# Questions at the TlpA surface: a two-helix minibinder, mutation by mutation

## What is the target, and where does the binder sit?

The target is the thiol:disulfide interchange protein TlpA from Novosphingobium, and the sequence used here may be a single domain of it. Proteins of this family have a thioredoxin-like fold and exchange disulfide bonds with their partners.

Target sequence: MPTAQGKLDRSHKGEPMPVIALSDPSGESLDLTSLKGKPVLVNLWATWCAPCVEELPTLNTLIGREDDLGVTVLPISQDAGQSGKVVEILRRRKLDNIEPWIDEQADLSFQYGGNLPVTILFDAKGKEVWRWTGGNDWTSAEALKLIAEAKG

The binder is a minibinder of 74 residues that meets the target with two helices.

Starting design: PFFRFLNGEDYERYLELREDYELAARRVVRSFRRLQREGAGDDGLSQFYRQRYRHKFGEFLERRQELLDFLRRQ

Co-folded model of the target and the binder:
């Protein structure tokens, strides 16, 4: 499992969740802002990003615990036009809780920087609590404390 | 019974496929229960949980087919 090797940044606290649409491989759309009403942990990853792929198992585990944690966990691939690769790596790595949502316009990479992975916590009102750049073990006690900040 | 006489790689492969199938079935149930708890209405969260359920059901069908294909070859 990866260790915490990233940087916490609280300087954007209160910034709104971006208005963007995600696609799945079947062509269905999901507006990111439609997830307001509950805290959301957004994770930006890509199949070509080794530290992203290394941390995905911890996010897969976290998704299985969403109900207890009171948070929606949403890994979003930055692999525009590459849904086959996204599905393949999730299947090969047995990351069955992770859905293949894709930012086809790479809007999130432009907004949050291109140094993947990037993880952003939004509160229930869709306001940023913090962002984290770099890998992490998202099941660690430290990560869970950070995620709990969205509740209050 | 019959599988005890097919030791080695084939038996290990069967166990892996069976486990994958059973886990996928549990994920379908878990995703459906989440939808029932959080999916009242036509809001974005309801759509999100419905999409997740559909995805898990599709994965379950794929794991089921892989297991059936393996058993057909035996």
């Amino acid at each position: 499992m990866p260790t915490a090797q990233g940087k916490l940044d609280r300087s954007h606290k209160g910034e709104p969740m971006p208005v963007i649409a995600l696609s799945d491989p079947s062509g269905e759309s999901l507006d990111l802002t439609s997830l307001k009403g509950k805290p959301v942990l957004v994770n930006l990853w890509a199949t070509w990003c080794a530290p992203c792929v290394e941390e995905l198992p911890t996010l897969n585990t976290l998704i299985g615990r969403e109900d207890d944690l009171g948070v929606t966990v949403l890994p979003i691939s930055q692999d525009a036009g590459q849904s086959g690769k996204v599905v393949e790596i999730l299947r090969r790595r047995k990351l069955d809780n992770i859905e293949p949502w894709i930012d086809e316009q790479a809007d999130l990479s432009f907004q949050y920087g291109g140094n993947l992975p990037v993880t952003i916590l939004f509160d229930a009102k869709g306001k940023e609590v913090w962002r984290w750049t770099g890998g992490n073990d998202w099941t660690s006690a430290e990560a869970l404390k950070l995620i709990a900040e969205a509740k209050g | 019974p019959f599988f005890r006489f097919l030791n080695g790689e084939d038996y290990e492969r069967y166990l892996e496929l069976r486990e994958d199938y059973e886990l996928a079935a549990r994920r379908v149930v878990r995703s459906f229960r989440r939808l029932q708890r959080e999916g009242a209405g036509d809001d974005g969260l309801s759509q999100f949980y419905r999409q997740r359920y559909r995805h898990k059901f599709g994965e379950f069908l794929e794991r089921r087919q892989e297991l059936l294909d393996f058993l057909r070859r035996q």

The structures here are models and the effects on binding are calculated from them, so every outcome below is a prediction, not a measurement.

The site on the target mixes charge with grease. Acidic residues (Asp24, Glu28, Glu66, Asp67, Asp96, Glu99) lie among basic ones (Lys38, Arg91, Lys94), while Leu30, Leu35, Val40, Leu74 and Trp101 offer hydrophobic surface. In the starting model, the binder's helix 1 reaches the target mostly through charged side chains: Asp20 pairs with target Lys94, Arg27 with Asp96, and Arg34 and Arg37 with Asp67. Helix 2 brings Leu45 and Phe48 to the greasy patch, and Arg52 and Arg54 to the acids.

Each design below carries one or more mutations and is compared with the current lead, the best design so far. The first lead is the starting design.

## Glycine 44 to serine

What happens to predicted binding if we go with glycine 44 to serine, near the start of the binder's helix 2?

Result: It gets weaker, by prediction, and the starting design stays the current lead. Gly44 makes only marginal contact with target Ser34. The model doesn't place Ser44 reliably, so the contacts can't say why a small added hydroxyl should cost anything.

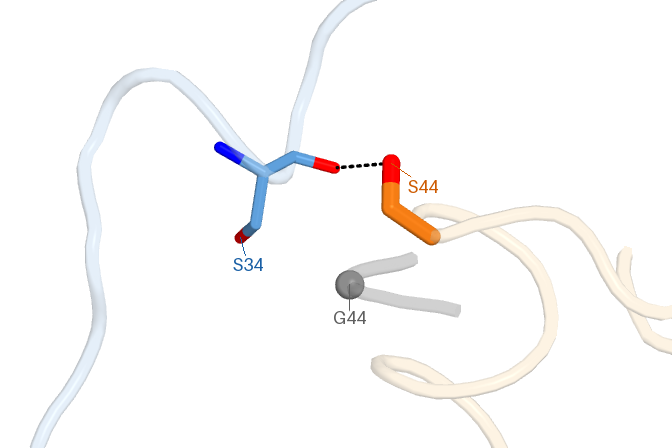
Close-up of glycine 44 to serine, with the old side chain in gray, the new one in orange and target Ser34 in blue. Dashes in these pictures mark polar contacts in a single prediction; only those that persist from model to model count as bonds in the text.

## Lysine 56 to histidine

Would lysine 56 to histidine, in the middle of helix 2, be considered an affinity-maturing change?

Result: Yes, it is predicted to mature affinity, and this design becomes the current lead. Lys56 hydrogen-bonds to the backbone of target Asp96 and Asn97, whereas His56 hydrogen-bonds to Glu99. The whole binder also shifts: Asp20 trades its salt bridge with target Lys94 for one with Arg91, Glu19 picks up Lys94, and Arg27 loses its salt bridge with Asp96. With so much moving at once, the gain can't be traced to the histidine's own contact.

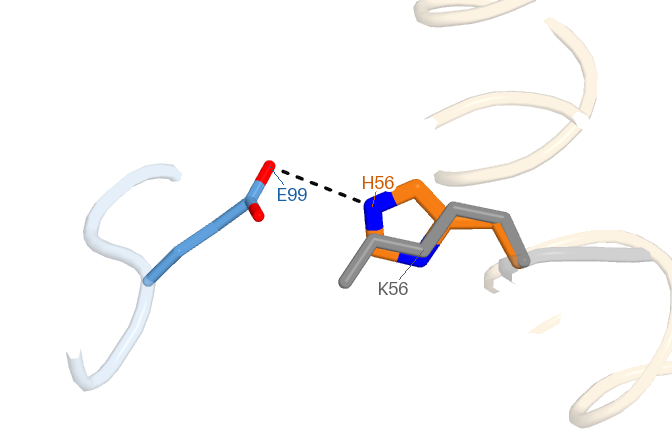
Close-up of lysine 56 to histidine, with the old binder laid onto the new pose and target Glu99 drawn.

## Leucine 45 to tryptophan

True or false: the leucine 45 to tryptophan variant, changed near the start of helix 2, is predicted to outperform the current lead.

Result: True, and by a large predicted margin, so it takes over as the current lead. Leu45 packs against target Leu35 and Lys38. Trp45 keeps both, extends to Val40 and Thr72, and adds side-chain hydrogen bonds to the backbone of Leu35 and Lys36. The likely reason is size: a broad aromatic ring covers more of this greasy patch than leucine can. The pose shifts again, so some of the gain may arise elsewhere.

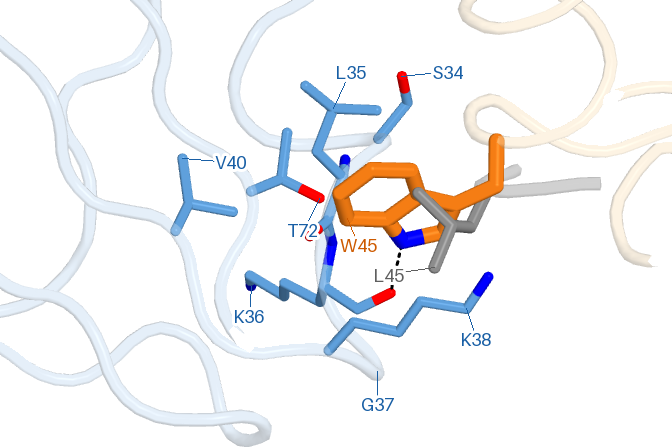
Close-up of leucine 45 to tryptophan, with target Ser34, Leu35, Lys36, Gly37, Lys38, Val40 and Thr72 drawn.

## Glutamate 62 to tyrosine

What happens to predicted binding if we go with glutamate 62 to tyrosine, further along helix 2?

Result: It improves, according to the model, and the tyrosine is carried forward in a new current lead. Glu62 has no lasting contact with the target, while Tyr62 packs against Arg91. An aromatic ring is a suitable partner for a positively charged arginine, which probably explains the benefit.

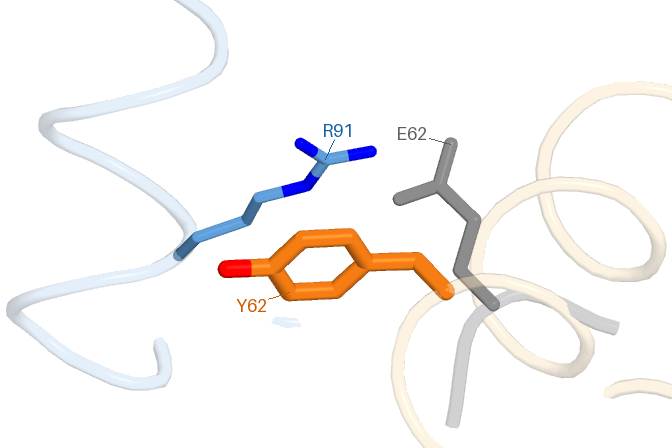
Close-up of glutamate 62 to tyrosine, with target Arg91 drawn.

## Tryptophan 45 to leucine, arginine 54 to glutamine, tyrosine 62 to valine

Would this trio, all on helix 2, be considered an affinity-maturing change?

Result: No, it is predicted to erode affinity severely, and the current lead stands. Leu45 retreats to Leu35 and Lys38, giving up Val40, Thr72 and the side-chain hydrogen bonds. Arg54 has salt bridges with target Asp24 and Glu28, and Gln54 keeps no stable contact. Val62 no longer reaches Arg91. Lost aromatic surface and lost charge pairing both plausibly contribute, but the three mutations come together and their shares can't be separated.

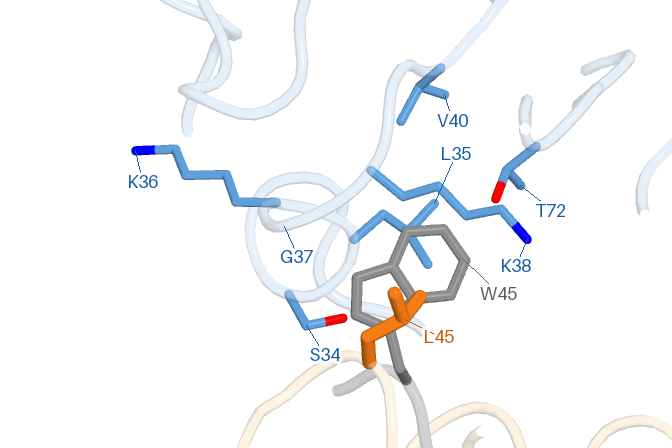
Close-up of tryptophan 45 to leucine, with target Ser34, Leu35, Lys36, Gly37, Lys38, Val40 and Thr72 drawn.

## Alanine 25 to glycine, glutamine 51 to histidine, glutamate 59 to methionine

True or false: a design with this trio, the first on helix 1 and the others on helix 2, is predicted to outperform the current lead.

Result: True, it is expected to bind better, and all three mutations pass into the new current lead. Residue 25 has no stable target contact before or after. Gln51 hydrogen-bonds to target Asp24 and the backbone of Glu28 and packs on Glu28 and Trp101; His51 hydrogen-bonds to Asp24 and Glu99 and packs on both, as well as on Trp101. Glu59 has a salt bridge with Arg91 but sits close to Asp96, a like charge, while Met59 packs on Asp96. Relief of that repulsion may help, though no single mutation can be credited.

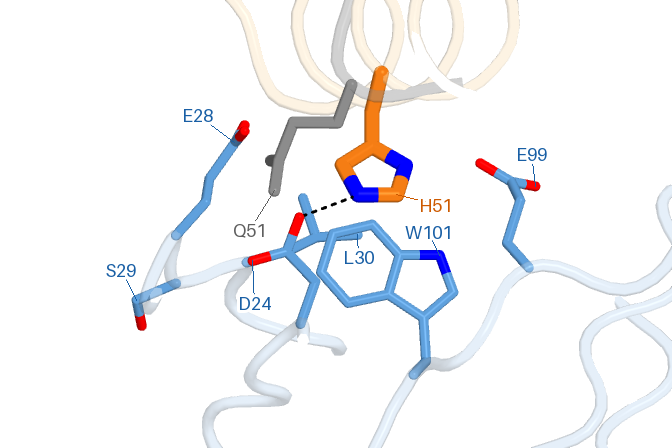
Close-up of glutamine 51 to histidine, with target Asp24, Glu28, Ser29, Leu30, Glu99 and Trp101 drawn.

## Arginine 13 to leucine, glutamate 16 to arginine, methionine 59 to glutamine

What happens to predicted binding if we go with these three, two on helix 1 and one on helix 2?

Result: It weakens in the prediction, and the current lead is kept. Arg13 lies near target Lys94, a like charge, and Leu13 has no stable contact. Glu16 forms a salt bridge with Lys94 that Arg16 can't make. Met59 packs on Asp96, while Gln59 hydrogen-bonds to it. The reversed charge at position 16 is a reasonable suspect, but the grouping leaves it unproven.

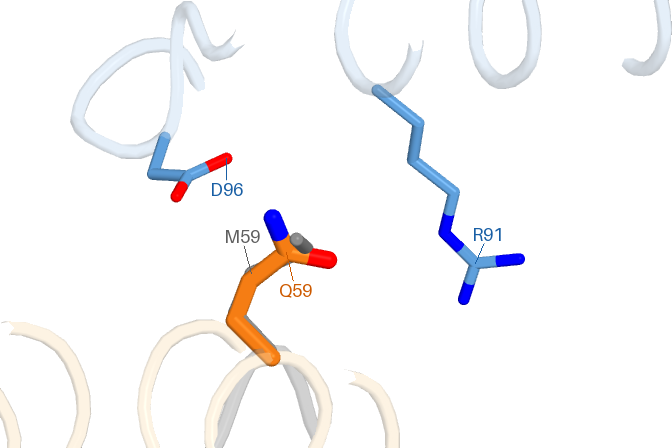
Close-up of methionine 59 to glutamine, with target Arg91 and Asp96 drawn.

## Arginine 52 to glutamine

Would arginine 52 to glutamine, on helix 2, be considered an affinity-maturing change?

Result: No, predicted affinity stays flat, and the current lead doesn't change. Arg52 has salt bridges with target Glu66 and Glu99. Gln52 gives those up but still packs on Glu99 and hydrogen-bonds to it, through both side chain and backbone. Those remaining contacts may be enough to cover the lost charge pairing.

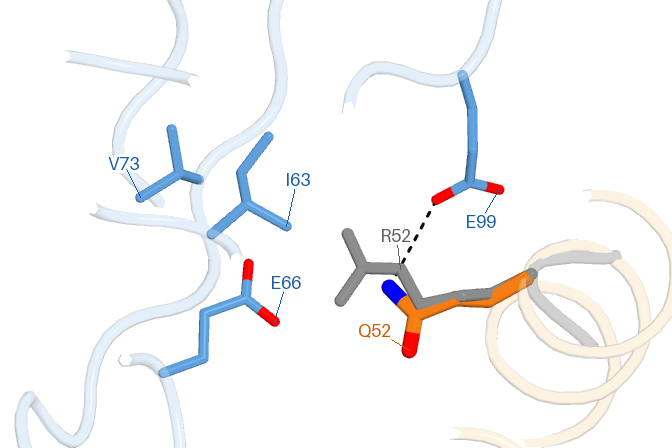
Close-up of arginine 52 to glutamine, with target Ile63, Glu66, Val73 and Glu99 drawn.

## Arginine 30 to glutamate

True or false: the arginine 30 to glutamate variant, changed on helix 1, is predicted to outperform the current lead.

Result: False, the two are predicted to tie, and the lead is retained. Arg30 packs on target Gly64 and hydrogen-bonds to its backbone; Glu30 has no stable contact. Losing all of this at no visible cost suggests that the arginine's contact adds little in the model.

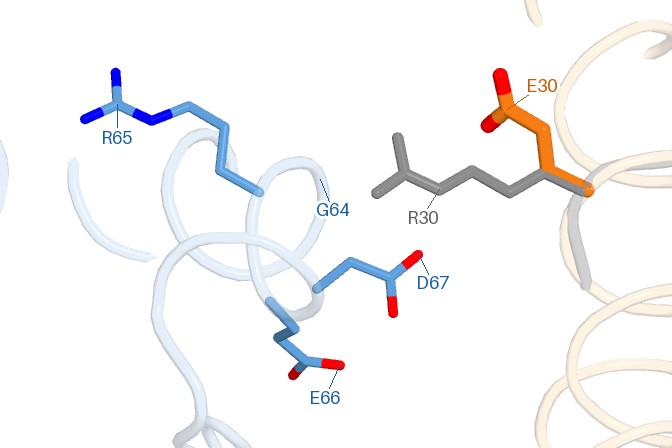
Close-up of arginine 30 to glutamate, with target Gly64, Arg65, Glu66 and Asp67 drawn.

## Glutamate 38 to lysine, histidine 56 to arginine, arginine 63 to serine

What happens to predicted binding if we go with this trio, one on helix 1 and two on helix 2?

Result: It becomes far weaker by prediction, and the current lead survives. In that lead, the binder's Glu38 forms a salt bridge with the target's Lys38, His56 packs on Asn97, and Arg63 pairs with Asp96 and hydrogen-bonds to the backbone of Arg91. None of the three replacements is placed reliably, so their new contacts can't be read. Putting a lysine opposite the target's lysine looks unfavorable on charge alone, but the damage can't be divided among the three.

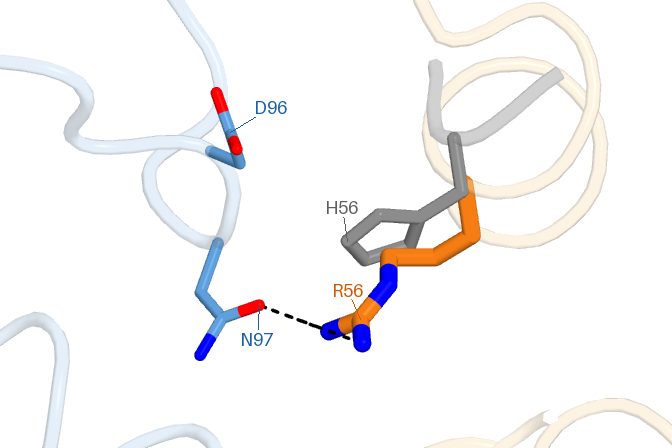
Close-up of histidine 56 to arginine, with target Asp96 and Asn97 drawn.

## Aspartate 20 to threonine, arginine 27 to lysine, arginine 52 to tryptophan

Would this combination, two mutations on helix 1 and one on helix 2, be considered affinity-maturing?

Result: No, it is predicted to erode affinity, and nothing is carried forward. Asp20 packs on target Lys94 and forms a salt bridge with it, while Thr20 makes only slight contact there. Lys27 keeps the hydrogen bond to Asn97 but not the packing. Trp52 loses the salt bridges with Glu66 and Glu99 yet still packs on Glu99. Since glutamine at 52 also loses those salt bridges and ties, the missing charge at position 20 may matter more, though this design doesn't isolate it.

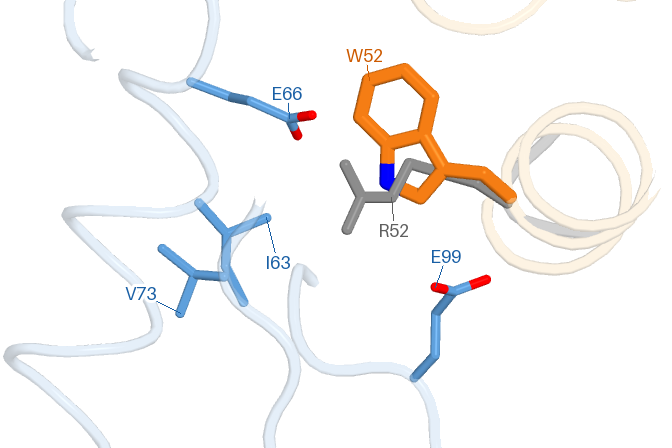
Close-up of arginine 52 to tryptophan, with target Ile63, Glu66, Val73 and Glu99 drawn.

## Phenylalanine 48 to methionine

True or false: the phenylalanine 48 to methionine variant, changed on helix 2, is predicted to outperform the current lead.

Result: False, a tie is expected, and the phenylalanine stays. Phe48 packs on target Leu35 and Thr72, and Met48 on Leu35 and Leu74. Both side chains are large and hydrophobic, so one probably stands in for the other.

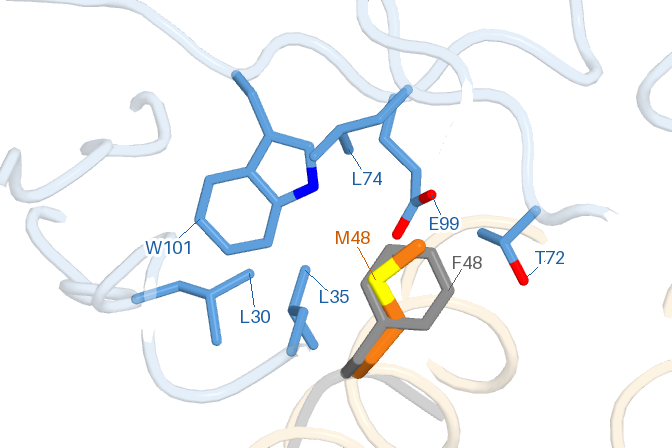
Close-up of phenylalanine 48 to methionine, with target Leu30, Leu35, Thr72, Leu74, Glu99 and Trp101 drawn.

## Arginine 27 to glutamate

What happens to predicted binding if we go with arginine 27 to glutamate, on helix 1?

Result: Nothing much; it is predicted to be roughly unchanged, and the current lead remains. Arg27 packs on target Asn97 and hydrogen-bonds to it, while Glu27 keeps only the packing. Asn97 is uncharged, which may be why reversing the charge here is tolerated.

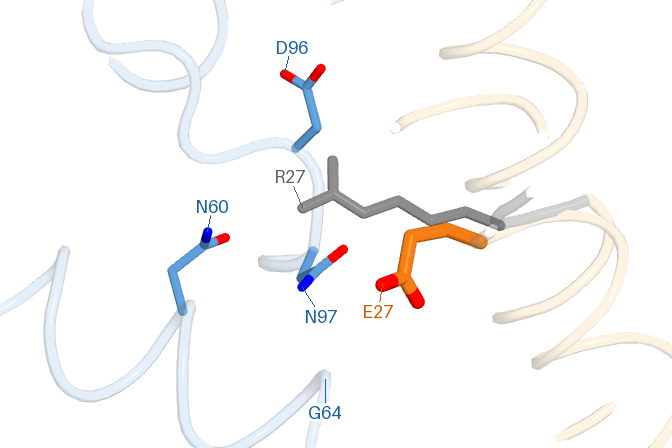
Close-up of arginine 27 to glutamate, with target Asn60, Gly64, Asp96 and Asn97 drawn.

## Arginine 63 to methionine

Would arginine 63 to methionine, toward the far end of helix 2, be considered an affinity-maturing change?

Result: No, it is predicted to erode affinity, so the arginine is kept in the current lead. Arg63 forms a salt bridge with target Asp96 and hydrogen-bonds to the backbone of Arg91; Met63 has no stable contact. Methionine has no charge to offer Asp96, which probably accounts for the loss. Arg27 picks up a salt bridge with Asp96 in this model, evidently without making up the difference.

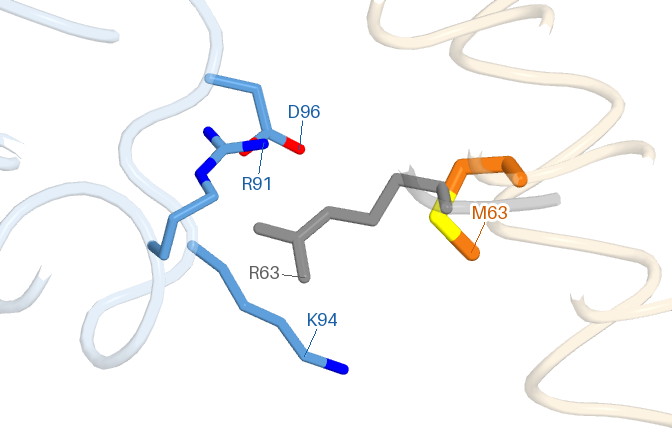
Close-up of arginine 63 to methionine, with target Arg91, Lys94 and Asp96 drawn.

## Arginine 63 to leucine

True or false: the arginine 63 to leucine variant, changed at that same position, is predicted to outperform the current lead.

Result: False, it is predicted to underperform, and the lead holds. Leu63 also lacks a stable contact, so the salt bridge with target Asp96 and the hydrogen bond to the backbone of Arg91 both disappear. Tyr62 next door loses its packing on Arg91 too. As with methionine, an uncharged side chain can't replace the arginine's pairing with Asp96.

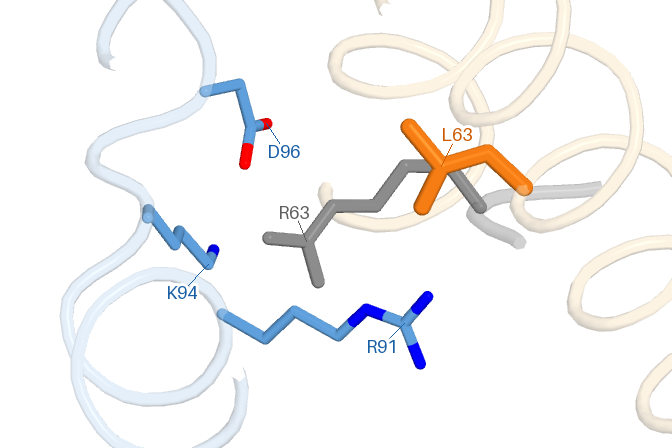
Close-up of arginine 63 to leucine, with target Arg91, Lys94 and Asp96 drawn.

## Glutamine 47 to isoleucine

What happens to predicted binding if we go with glutamine 47 to isoleucine, on helix 2?

Result: It holds steady in the prediction, and the current lead is unchanged. Gln47 hydrogen-bonds to target Glu28 and to the backbone of Ser29, and packs on Leu30. Ile47 keeps only the packing on Leu30. A hydrophobic side chain suits that leucine, which may offset the lost hydrogen bonds.

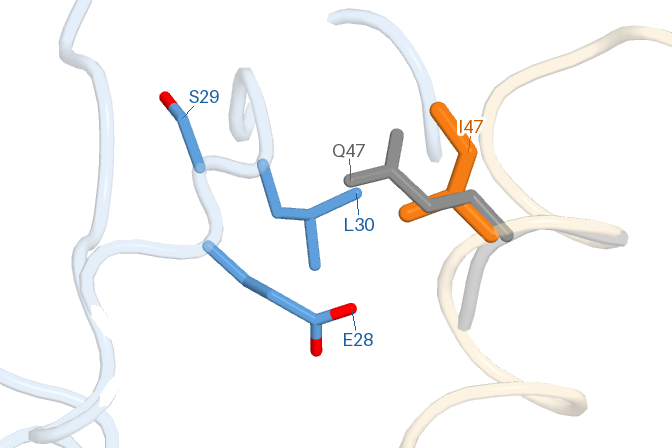
Close-up of glutamine 47 to isoleucine, with target Glu28, Ser29 and Leu30 drawn.

## Glutamine 47 to tryptophan

Would glutamine 47 to tryptophan, a much larger replacement, be considered an affinity-maturing change?

Result: No, predicted affinity stays flat, and the glutamine remains in the lead. Trp47 packs on target Glu28, Leu30 and Trp101 but loses the hydrogen bonds to Glu28 and Ser29. Meanwhile, His51 no longer packs on Asp24 or Glu99. The wider aromatic contact seems to be balanced by what is given up around it.

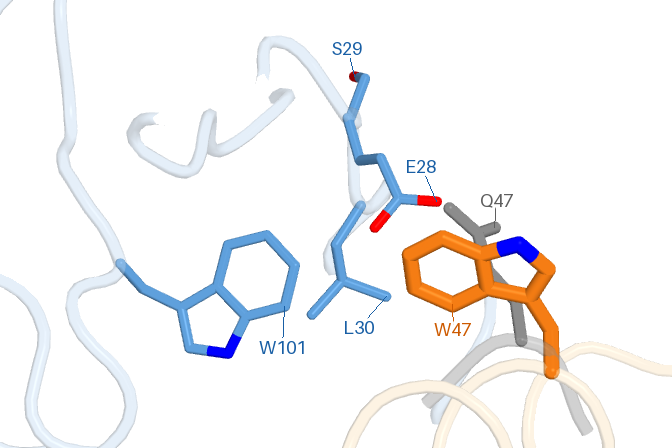
Close-up of glutamine 47 to tryptophan, with target Glu28, Ser29, Leu30 and Trp101 drawn.

## Histidine 51 to asparagine

True or false: the histidine 51 to asparagine variant, changed on helix 2, is predicted to outperform the current lead.

Result: False, the two are predicted to come out level, and the histidine stays. His51 hydrogen-bonds to target Asp24 and Glu99 and packs on both, as well as on Trp101. Asn51 keeps only Trp101. The contacts alone suggest a loss, so they don't explain the tie.

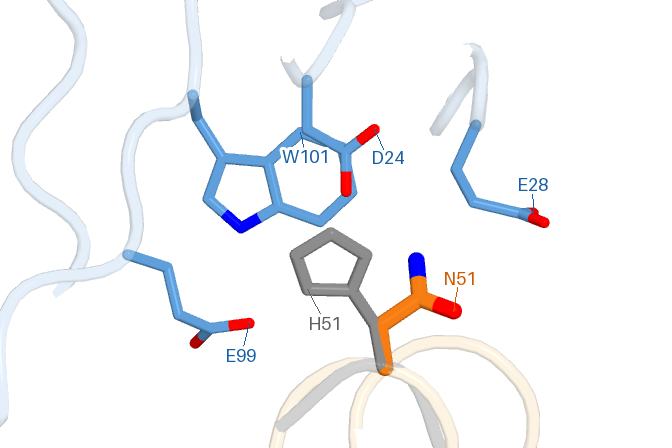
Close-up of histidine 51 to asparagine, with target Asp24, Glu28, Glu99 and Trp101 drawn.

## Arginine 13 to tryptophan

What happens to predicted binding if we go with arginine 13 to tryptophan, on helix 1?

Result: Essentially nothing, by prediction, and the current lead stays in place. Arg13 lies close to target Lys94, where like charges offer no attraction, and Trp13 has no stable contact. Little is lost and little gained, which fits the flat outcome.

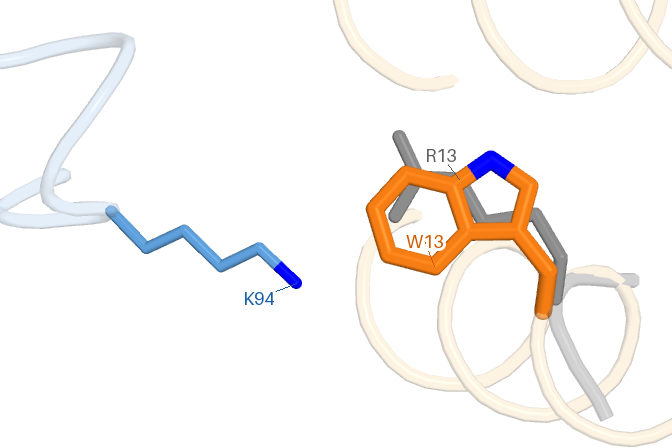
Close-up of arginine 13 to tryptophan, with target Lys94 drawn.

## Which design ends up as the lead?

The best design overall is the one that adds glycine 25, histidine 51 and methionine 59 to the earlier histidine 56, tryptophan 45 and tyrosine 62. It is predicted to bind far better than the starting design.

Final design: PFFRFLNGEDYERYLELREDYELAGRRVVRSFRRLQREGAGDDGWSQFYRHRYRHHFGMFLYRRQELLDFLRRQ

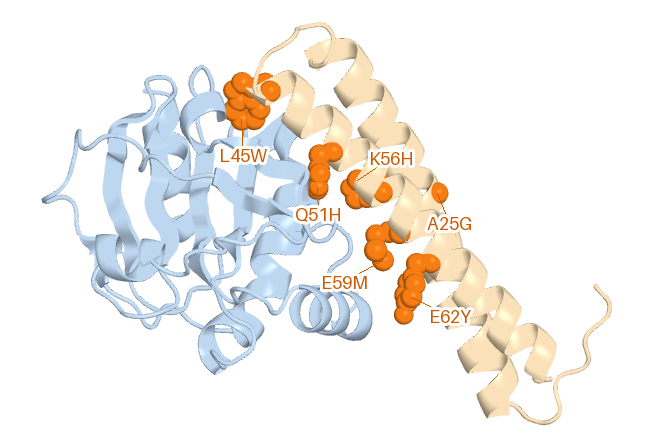
The whole final complex, with the target in pale blue, the binder in pale orange and the side chains that differ from the start as orange spheres.

## What does this target want from a binder?

The predictions favor a large aromatic side chain at position 45, against target Leu35, Lys38, Val40 and Thr72. Tryptophan there brings the largest gain from a single mutation, and the trio that returns it to leucine falls far behind. At position 62 they favor tyrosine, which packs on Arg91.

Position 63 calls for a positive charge that can pair with Asp96. Methionine and leucine each weaken predicted binding on their own, and serine appears in a trio that fares far worse.

Elsewhere the evidence is less direct. Acids at positions 16 and 20 suit target Lys94, Glu38 suits the target's Lys38, and Arg54 suits Asp24 and Glu28, but these residues are replaced only in groups. Histidine at 56 outperforms lysine, although the pose shifts with it. Methionine at 59 and histidine at 51 arrive together, and asparagine does as well at 51.

Other positions look forgiving. Position 48 accepts phenylalanine or methionine, and position 47 accepts glutamine, isoleucine or tryptophan. Single changes at 13, 27, 30 and 52 leave predicted binding about level, so these are places to adjust other properties of the binder.

The predictions advise against shrinking the aromatic at 45, removing the charge at 63, or adding serine at glycine 44, though the contacts don't explain that last loss. Placing like charges together, such as a lysine facing the target's Lys38 or an arginine facing Lys94, is also best avoided, on chemical grounds and with only grouped mutations as support.